How does a small protein grip a surface that mixes oily methionine, valine and leucine side chains with amides and positive charges? The first kind prefers to be buried, while the others need water or polar partners. This site lies on a bacterial phasin family protein, and the binder is an 85-residue minibinder that faces it mainly with β-strands.

Target sequence: MATPNPSEAELAFNNEVLECASYYQISSSAIANMNAPQMQAVGDRLLNSSKQAVSLAQQYQSKEDVESKLSEIKEKQLASLPNSKSLGSLMGKYKVSCKTLLAAPQKRLDYWIMATM

Starting binder sequence: NPNLTPEEREALALGEKVLKAIKAGKVEILERSVVKGVVSYVVRIDGERYVIDSNGYLAKLFDDGDFELYVIPIELAKEMIKALQ

The two are predicted to dock like this:
């Protein structure tokens, strides 16, 4: 259940989490466009990771606010690409950091608690 | 091409390396598929697995389930597909 008034730390944490959710969704869409059966497991893993990220963000913000923020972030990430099929800049920025974040989300939230003090 | 981004340059370099290996016969074809008009191959080259499709996607697959996804020029992808047939 979302908190009614998320802290500055929680909002900063959620911004990073939703950047990961968006990255996972964009990457999954690219995989789906390949229409390659061997990539289906990769696409499924990316969608599951996006669902995990959305679920984390919903601990601190309402479903409506999460959906609105995710849409805004997705638009920005898509606009940052040199073309609709080129994901290299997103992969460079998010692949490792998002894996780390999802593996230990409380550690990242603690960072933001300290950073926003 | 001097106007390529680092990501595009990396993708092209990998694509040319893969095409060279295919033409040299240093490829094991693991699977071929046609789905919605898109031809794709899964191949093994020097112990590494790749997915190549006619839409210009080139993926490198790792044993831990991780991946790297590249976009290459369509004509390079078509040349790879032709060489694999």
């Amino acid at each position: 259940m979302a908190t009614p008034n998320p802290s500055e730390a929680e909002l900063a944490f959620n911004n990073e989490v939703l950047e990961c959710a968006s990255y996972y969704q964009i990457s999954s869409s690219a995989i789906a466009n390949m229409n390659a059966p061997q990539m289906q497991a990769v696409g499924d893993r990316l969608l599951n990771s996006s669902k995990q990220a959305v679920s984390l963000a919903q601990q601190y913000q309402s479903k409506e606010d999460v959906e609105s923020k995710l849409s805004e972030i997705k638009e920005k990430q898509l606009a940052s690409l040199p073309n609709s099929k080129s994901l290299g800049s997103l992969m460079g920025k998010y692949k490792v950091s998002c894996k780390t974040l999802l593996a230990a989300p409380q550690k990242r939230l603690d960072y933001w608690i300290m950073a926003t003090m | 091409n001097p106007n390529l981004t680092p990501e595009e340059r990396e993708a092209l370099a990998l694509g040319e390396k893969v095409l060279k290996a295919i033409k040299a016969g240093k490829v094991e074809i693991l699977e071929r598929s046609v789905v919605k008009g898109v031809v794709s191959y899964v191949v093994r080259i020097d112990g590494e697995r790749y997915v190549i499709d006619s839409n210009g996607y080139l993926a490198k697959l790792f044993d831990d389930g991780d991946f790297e996804l590249y976009v290459i020029p369509i004509e390079l992808a078509k040349e790879m597909i032709k060489a694999l047939q």

Every structure and outcome here is computed; none is measured in an assay. Mutations are always in the binder. Each design is built on and compared with the parent, the best design so far, and only a design that outranks the parent passes its mutations on.

## Design 1

Problem: Say what p.Val35Asn/p.Phe67Tyr/p.Leu69Tyr does to the interaction with the target.

Solution: It loosens the predicted interaction. In the parent, Val35 on strand 1 rests on target Asn35 and Pro37. On strand 5, Phe67 covers target Val42 and Leu46, and Leu69 meets target Met34. All three replacements add polar groups, which may be costly to bury, but the variant cannot be placed reliably, so the cause stays uncertain.

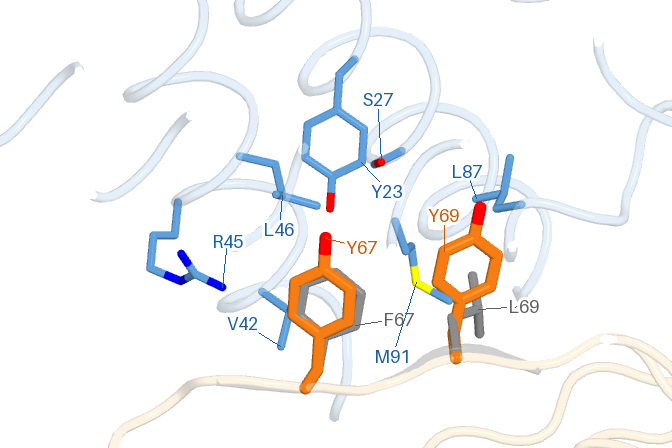
Mutations p.Phe67Tyr/p.Leu69Tyr are overlaid on the parent's pose near target Val42, Leu46 and Met91, with old side chains gray, new ones orange and target residues blue. These views use one predicted model apiece and draw its polar contacts as dashes; the text goes by what most predictions agree on, which may be fewer bonds.

## Design 2

Problem: In the computational model, does p.Glu31Ser/p.Val42Leu/p.Asn55Thr tighten or loosen the complex?

Solution: It tightens the modelled complex, and this design becomes the parent. Binder Ser31 on strand 1 still hydrogen-bonds to target Gln38, Leu42 on strand 2 still lies against it, and loop residue Thr55 keeps a backbone hydrogen bond with target Lys85. Binder Asp64 gains a backbone bond with target Arg45 and a salt bridge with target Lys99. A closer fit around the glutamine may help, though no single mutation can be credited.

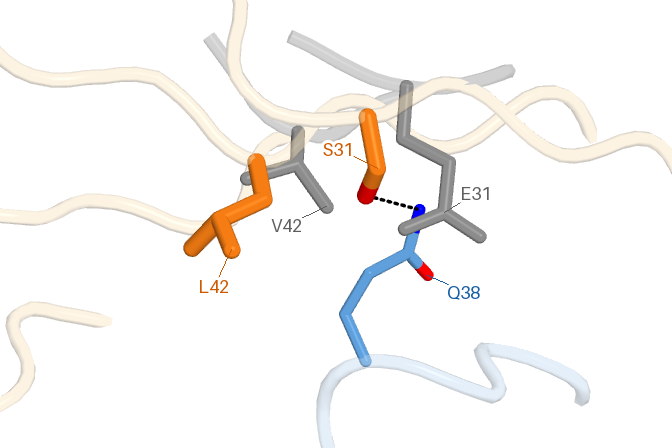
Mutations p.Glu31Ser/p.Val42Leu are shown with target Gln38.

## Design 3

Problem: After p.Val51Ala, does the binder bind the target more or less avidly?

Solution: Far less avidly, the prediction says. Binder Val51 on strand 3 touches target Gln38 and Met39, whereas alanine reaches only the methionine. Binder Leu69 also loses contact with target Met34. Removing two methyl groups probably leaves a hollow in the middle of the interface, and alanine is also less suited to a β-strand.

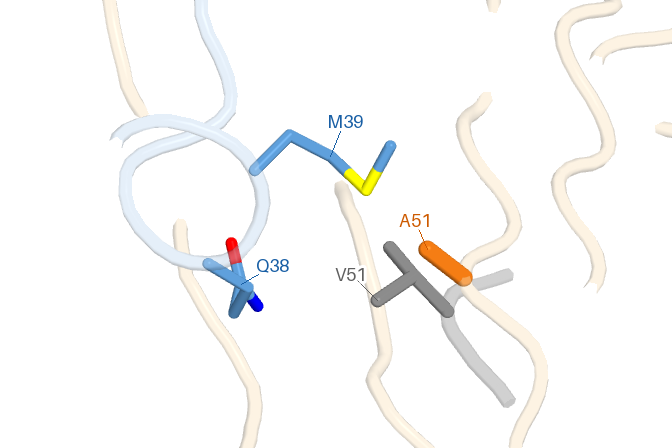
Mutation p.Val51Ala is shown with target Gln38 and Met39.

## Design 4

Problem: For the p.Gly65Glu variant, indicate the direction of any change in binding.

Solution: Downward: predicted binding deteriorates. Binder Gly65 on strand 5 makes a backbone hydrogen bond with target Arg45. Glutamate merely leans against that arginine, forming no salt bridge, and binder Asp64 loses its bond there too. An extra acid between two aspartates may be unfavorable; nearby opposite charges do not necessarily pair.

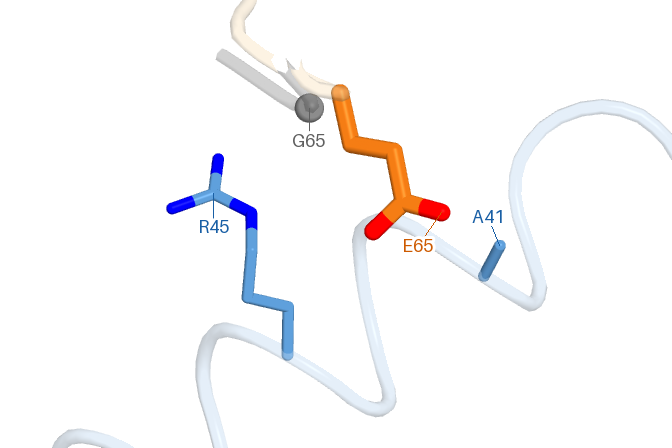
Mutation p.Gly65Glu appears beside target Ala41 and Arg45.

## Design 5

Problem: Suppose p.Arg32His/p.Gly65Tyr is introduced. What happens to binding?

Solution: It is expected to weaken. Binder position 32 on strand 1 only grazes target Gln38, before and after. Tyr65 trades glycine's backbone bond for contact with target Ala41 and Arg45, and binder Asp66 loses its salt bridge with target Lys95. The new packing may not repay these losses, but the two mutations cannot be separated.

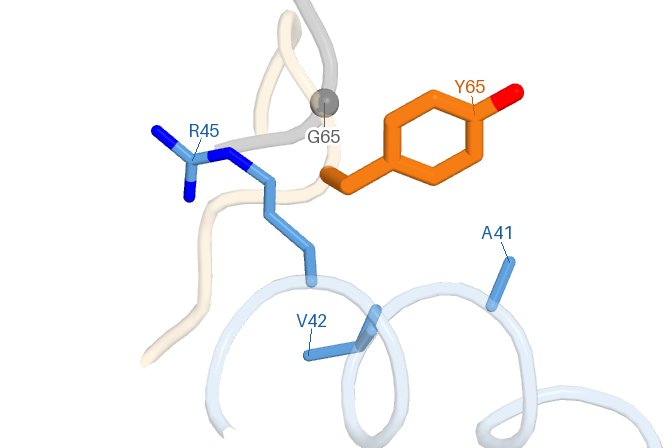
Mutation p.Gly65Tyr appears beside target Ala41, Val42 and Arg45.

## Design 6

Problem: The claim is that p.Val35Thr/p.Ala59Ile/p.Phe67Tyr binds better than the parent. Agree or disagree?

Solution: Disagree; it is predicted to bind worse. Binder Thr35 loses target Pro37, Ile59 on strand 4 reaches target Met34 as well as Met39, and Tyr67 preserves phenylalanine's contacts. Binder Val51 slips off target Gln38. The bulkier isoleucine may displace its neighbors, although its effect is not isolated.

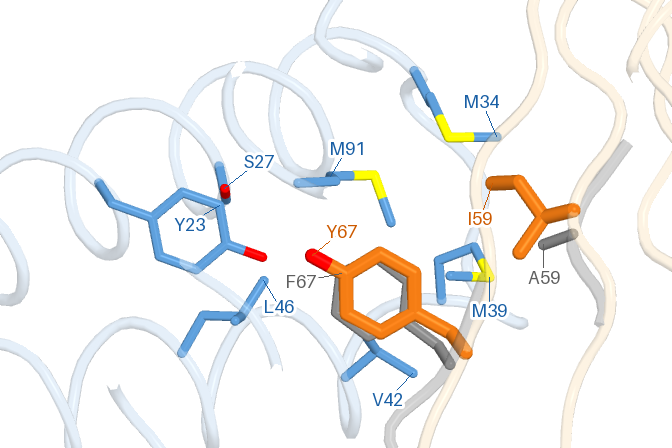
Mutations p.Ala59Ile/p.Phe67Tyr are drawn with target Met34, Met39, Val42, Leu46 and Met91.

## Design 7

Problem: Say what p.Lys36Ala/p.Gly56Leu/p.Tyr57Thr does to the interaction.

Solution: It loosens the modelled interaction. Binder loop position 36 loses a faint contact with target Asn35, and position 56 still only skims target Lys85. Binder Tyr57 on strand 4 spans target Met34 and Lys85, but threonine reaches only the methionine. Losing the ring plausibly hurts, as might losing glycine's backbone freedom.

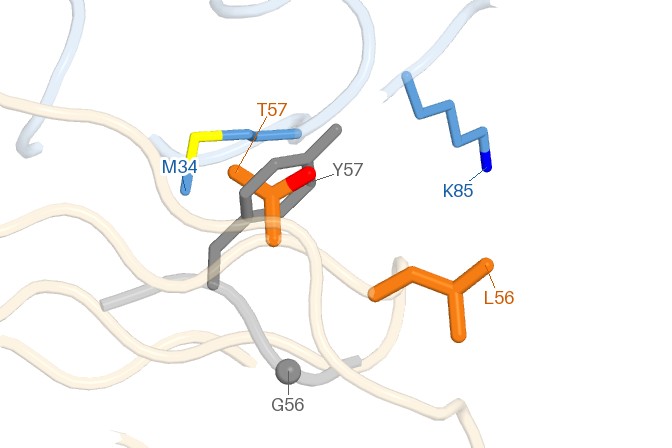
Mutations p.Gly56Leu/p.Tyr57Thr are drawn with target Met34 and Lys85.

## Design 8

Problem: In the model, does p.Ser33Ala/p.Val38Asn tighten or loosen the complex?

Solution: It tightens the computed complex, and both mutations join the parent. Binder Ala33 on strand 1 sits against target Pro37, as serine does, and a methyl group may suit that nonpolar ring better. On strand 2, binder position 38 exchanges packing against target Asn35 for a hydrogen bond to the backbone of target Met34. Either change, or both, could account for the gain.

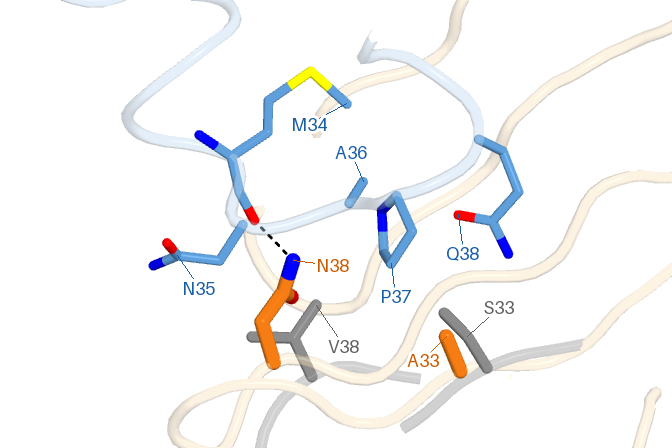
Mutations p.Ser33Ala/p.Val38Asn are shown with target Met34 through Gln38.

## Design 9

Problem: After p.Asp53Ile, does the binder hold the target more or less avidly?

Solution: More avidly, by prediction, so Ile53 is carried forward. The aspartate on binder strand 3 hardly reaches target Met34, while isoleucine settles against target Met34 and Ala36. Binder Leu69 also regains contact with that methionine. The likely reason is that a carboxylate, costly to strip of water, gives way to a hydrocarbon matching this nonpolar patch.

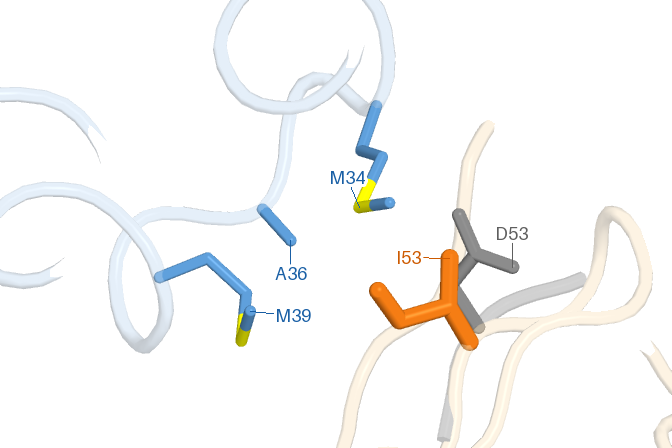
Mutation p.Asp53Ile is shown with target Met34, Ala36 and Met39.

## Design 10

Problem: For p.Ser31Asn/p.Ser40Thr/p.Gly56Thr, indicate the direction of any change in binding.

Solution: Downward: computed binding worsens. Binder Asn31 and Thr40, on strands 1 and 2, retain the serines' hydrogen bonds with target Gln38, and position 56 stays marginal, so their contacts do not explain the result. The cost may be indirect, since binder Thr55 loses its backbone bond with target Lys85 and binder Asn38 leaves target Asn35.

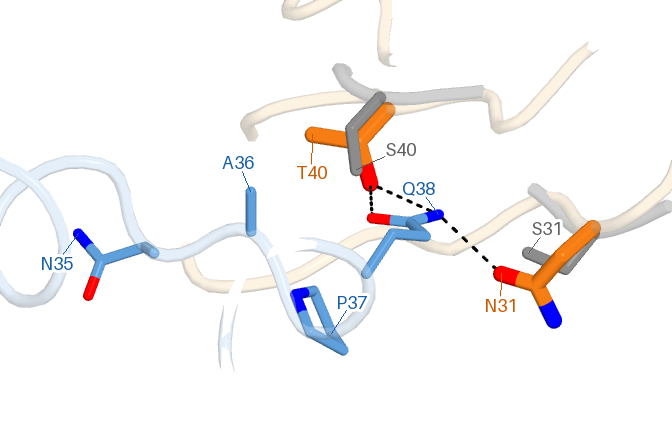
Mutations p.Ser31Asn/p.Ser40Thr appear beside target Asn35 through Gln38.

## Design 11

Problem: Suppose p.Asp64His/p.Gly65Tyr is introduced. What happens to binding?

Solution: Little change is predicted, and the parent stays. Binder loop residue Asp64 now only brushes target Arg45 and Lys99, so histidine gives up little by making no stable contact. Tyr65 again replaces a backbone bond with packing against target Arg45, while binder Glu68 gains a possibly compensating salt bridge with target Lys95. Glycine's bond therefore seems dispensable in this setting.

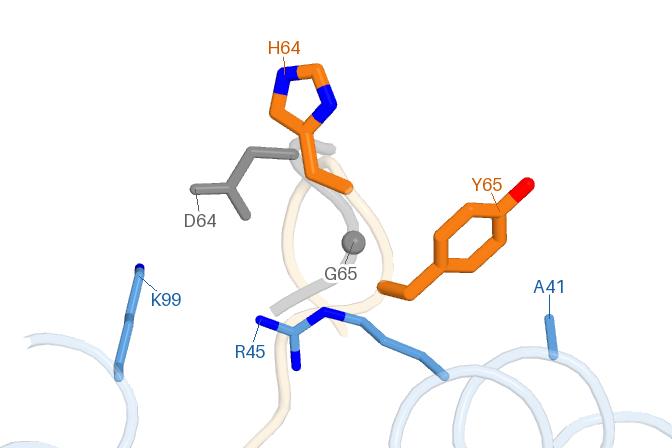
Mutations p.Asp64His/p.Gly65Tyr appear beside target Ala41, Arg45 and Lys99.

## Design 12

Problem: The claim is that p.Ser40Val/p.Thr55Asn improves on the parent. Agree or disagree?

Solution: Disagree; modelled binding is worse. Binder Ser40 hydrogen-bonds to target Gln38 through both backbone and side chain, and valine keeps only the backbone bond. Binder Asn38 also loses its hold on target Met34 and Asn35. Since binder Asn55 preserves the bond with target Lys85, the missing serine hydroxyl is the likelier, though unproven, cause.

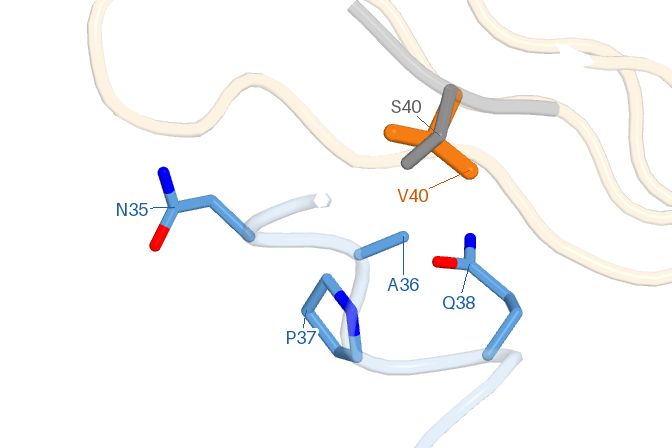
Mutation p.Ser40Val is drawn with target Asn35 through Gln38.

## Design 13

Problem: Say what p.Lys36Leu/p.Val51Ser/p.Thr55Trp does to the interaction.

Solution: The predicted interaction loosens. Binder Trp55 gains contact with target Met34, but binder Ile53 loses it. Leu36 drifts from target Asn35, and Ser51 keeps target Met39 while losing target Gln38. As in design 3, a smaller side chain at position 51 probably underfills the space, though the other mutations may contribute.

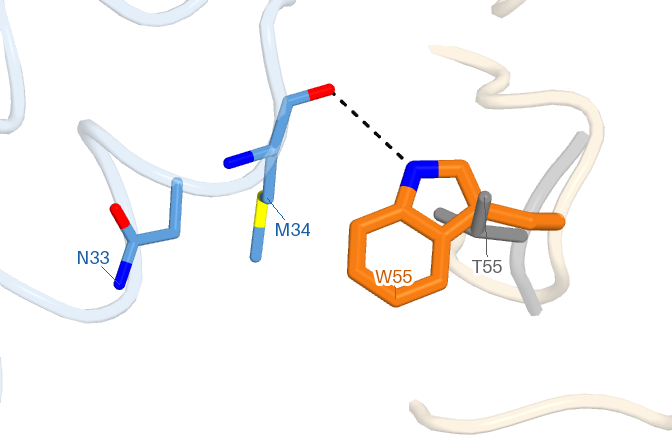
Mutation p.Thr55Trp is drawn with target Asn33 and Met34.

## Design 14

Problem: In the model, does p.Val35Asn/p.Ile53Pro tighten or loosen the complex?

Solution: Neither; modelled binding is about the same, and the parent stays. Binder position 35 keeps target Pro37 but loses target Asn35, while Pro53 keeps target Met34 but loses target Ala36. Binder Asn38 gives up its bond to that methionine's backbone, and binder Thr55 forms one. These exchanges may balance, with proline still offering a nonpolar surface.

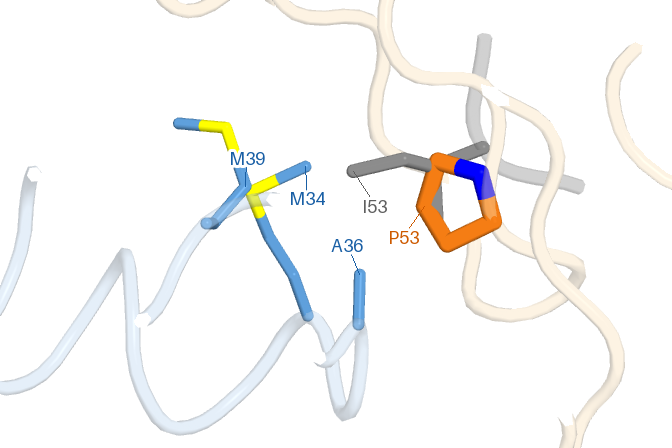
Mutation p.Ile53Pro is shown with target Met34, Ala36 and Met39.

## Design 15

Problem: After p.Lys36Leu/p.Leu61Phe/p.Phe67Val, does the binder bind more or less avidly?

Solution: Much less avidly, in the prediction. Binder Phe67 nestles among target Val42, Leu46, Met91 and Lys95; valine reaches only the first and loses the backbone bond with the lysine. Leu36 still meets target Asn35, and Phe61 on strand 4 engages target Met39 and Val42 more fully than leucine. Added bulk nearby apparently cannot replace the ring at position 67.

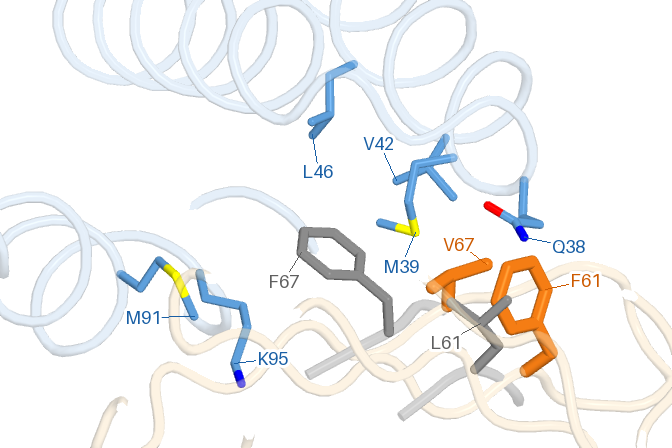
Mutations p.Leu61Phe/p.Phe67Val are shown with target Met39, Val42, Leu46, Met91 and Lys95.

## Design 16

Problem: For p.Gly56Arg/p.Phe67Thr/p.Leu69Met, indicate the direction of any change in binding.

Solution: Sharply downward, as computed. Binder Arg56 finds no lasting partner, and Met69 adds target Met39 to leucine's contacts. Thr67 keeps the backbone bond with target Lys95, but its side chain meets only target Val42. A large drop with that bond intact suggests that the lost aromatic packing matters more.

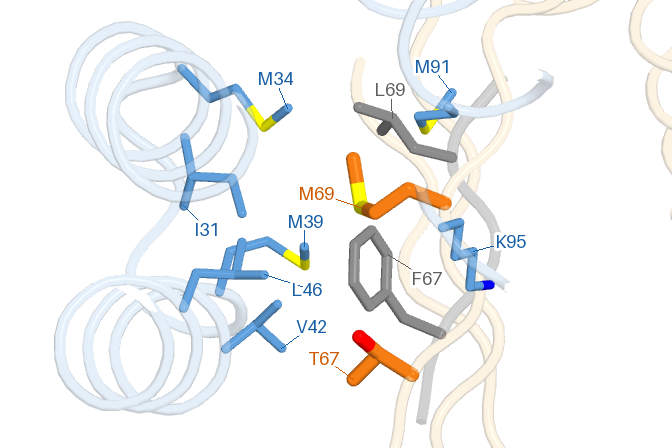
Mutations p.Phe67Thr/p.Leu69Met appear beside target Met34, Met39, Val42, Leu46 and Met91.

## Design 17

Problem: Suppose p.Phe67Tyr/p.Val71Pro is introduced. What happens to binding?

Solution: Predicted binding hardly changes, so the parent is retained. Binder Tyr67 reproduces all of phenylalanine's contacts. Pro71 on strand 5 withdraws from target Lys85, but binder Gly56 and Ile72 gain backbone bonds with it. Tyrosine seems tolerable, which suggests that the accompanying mutations matter more in designs 1 and 6.

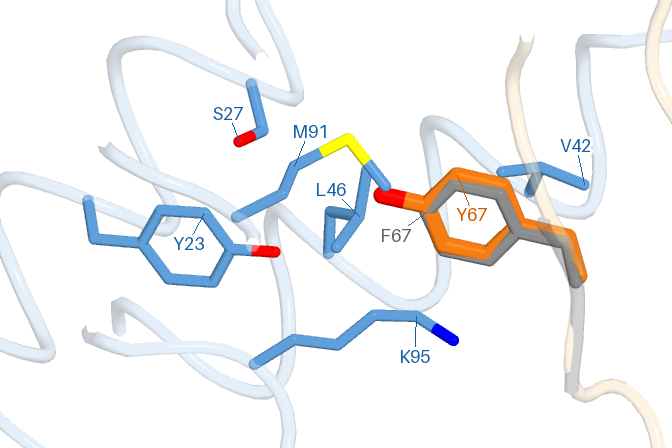
Mutation p.Phe67Tyr appears beside target Tyr23, Ser27, Val42, Leu46, Met91 and Lys95.

## Design 18

Problem: The claim is that p.Ala33Tyr/p.Phe67Gln binds better than the parent. Agree or disagree?

Solution: Disagree; it is predicted to bind far worse. Binder Tyr33 touches target Gln38 as well as Pro37, but Gln67 keeps only target Val42 and loses the backbone bond with target Lys95. A flexible amide probably suits this hydrophobic pocket poorly. Position 67 is never mutated alone, yet every design lacking its ring suffers a large predicted loss.

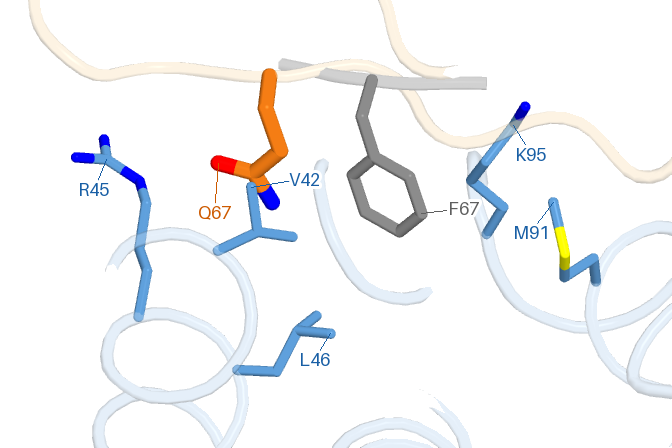
Mutation p.Phe67Gln is drawn with target Val42, Arg45, Leu46, Met91 and Lys95.

## What the target wants

The best overall is design 9, which carries p.Glu31Ser/p.Ser33Ala/p.Val38Asn/p.Val42Leu/p.Asp53Ile/p.Asn55Thr. Its interface is confidently modelled, and it is predicted to bind far better than the start.

Final binder sequence: NPNLTPEEREALALGEKVLKAIKAGKVEILSRAVVKGNVSYLVRIDGERYVIISTGYLAKLFDDGDFELYVIPIELAKEMIKALQ

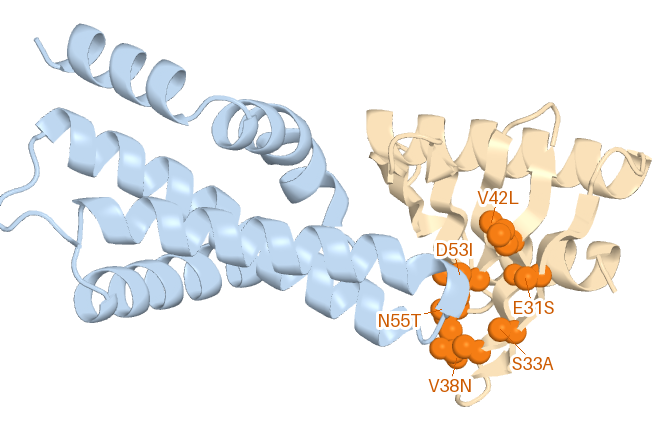
The whole final complex has the target pale blue, the binder pale orange and side chains that differ from the start as orange spheres.

The predictions favor a well-filled nonpolar center. This means an aromatic ring at binder position 67 against target Val42, Leu46 and Met91, valine at 51 against target Gln38 and Met39, and a nonpolar residue such as isoleucine at 53 against target Met34. Binder Tyr57 and Leu69 extend that cover, though their separate contributions are untested.

Around this center, the favored designs use compact hydrogen-bonding residues: binder Ser31 and Ser40 for target Gln38, and binder Asn38 for the backbone of target Met34. Binder Ala33 and Leu42 supply adjoining packing, and binder Asp66 pairs with target Lys95.

The predictions argue against removing the ring at binder position 67, shrinking 51, placing an acid at 53 or 65 and, less certainly, removing the hydroxyl at 40. Designs that add bulk at 56, 59, 61 or 65 bring no predicted gain, even when they make new contacts.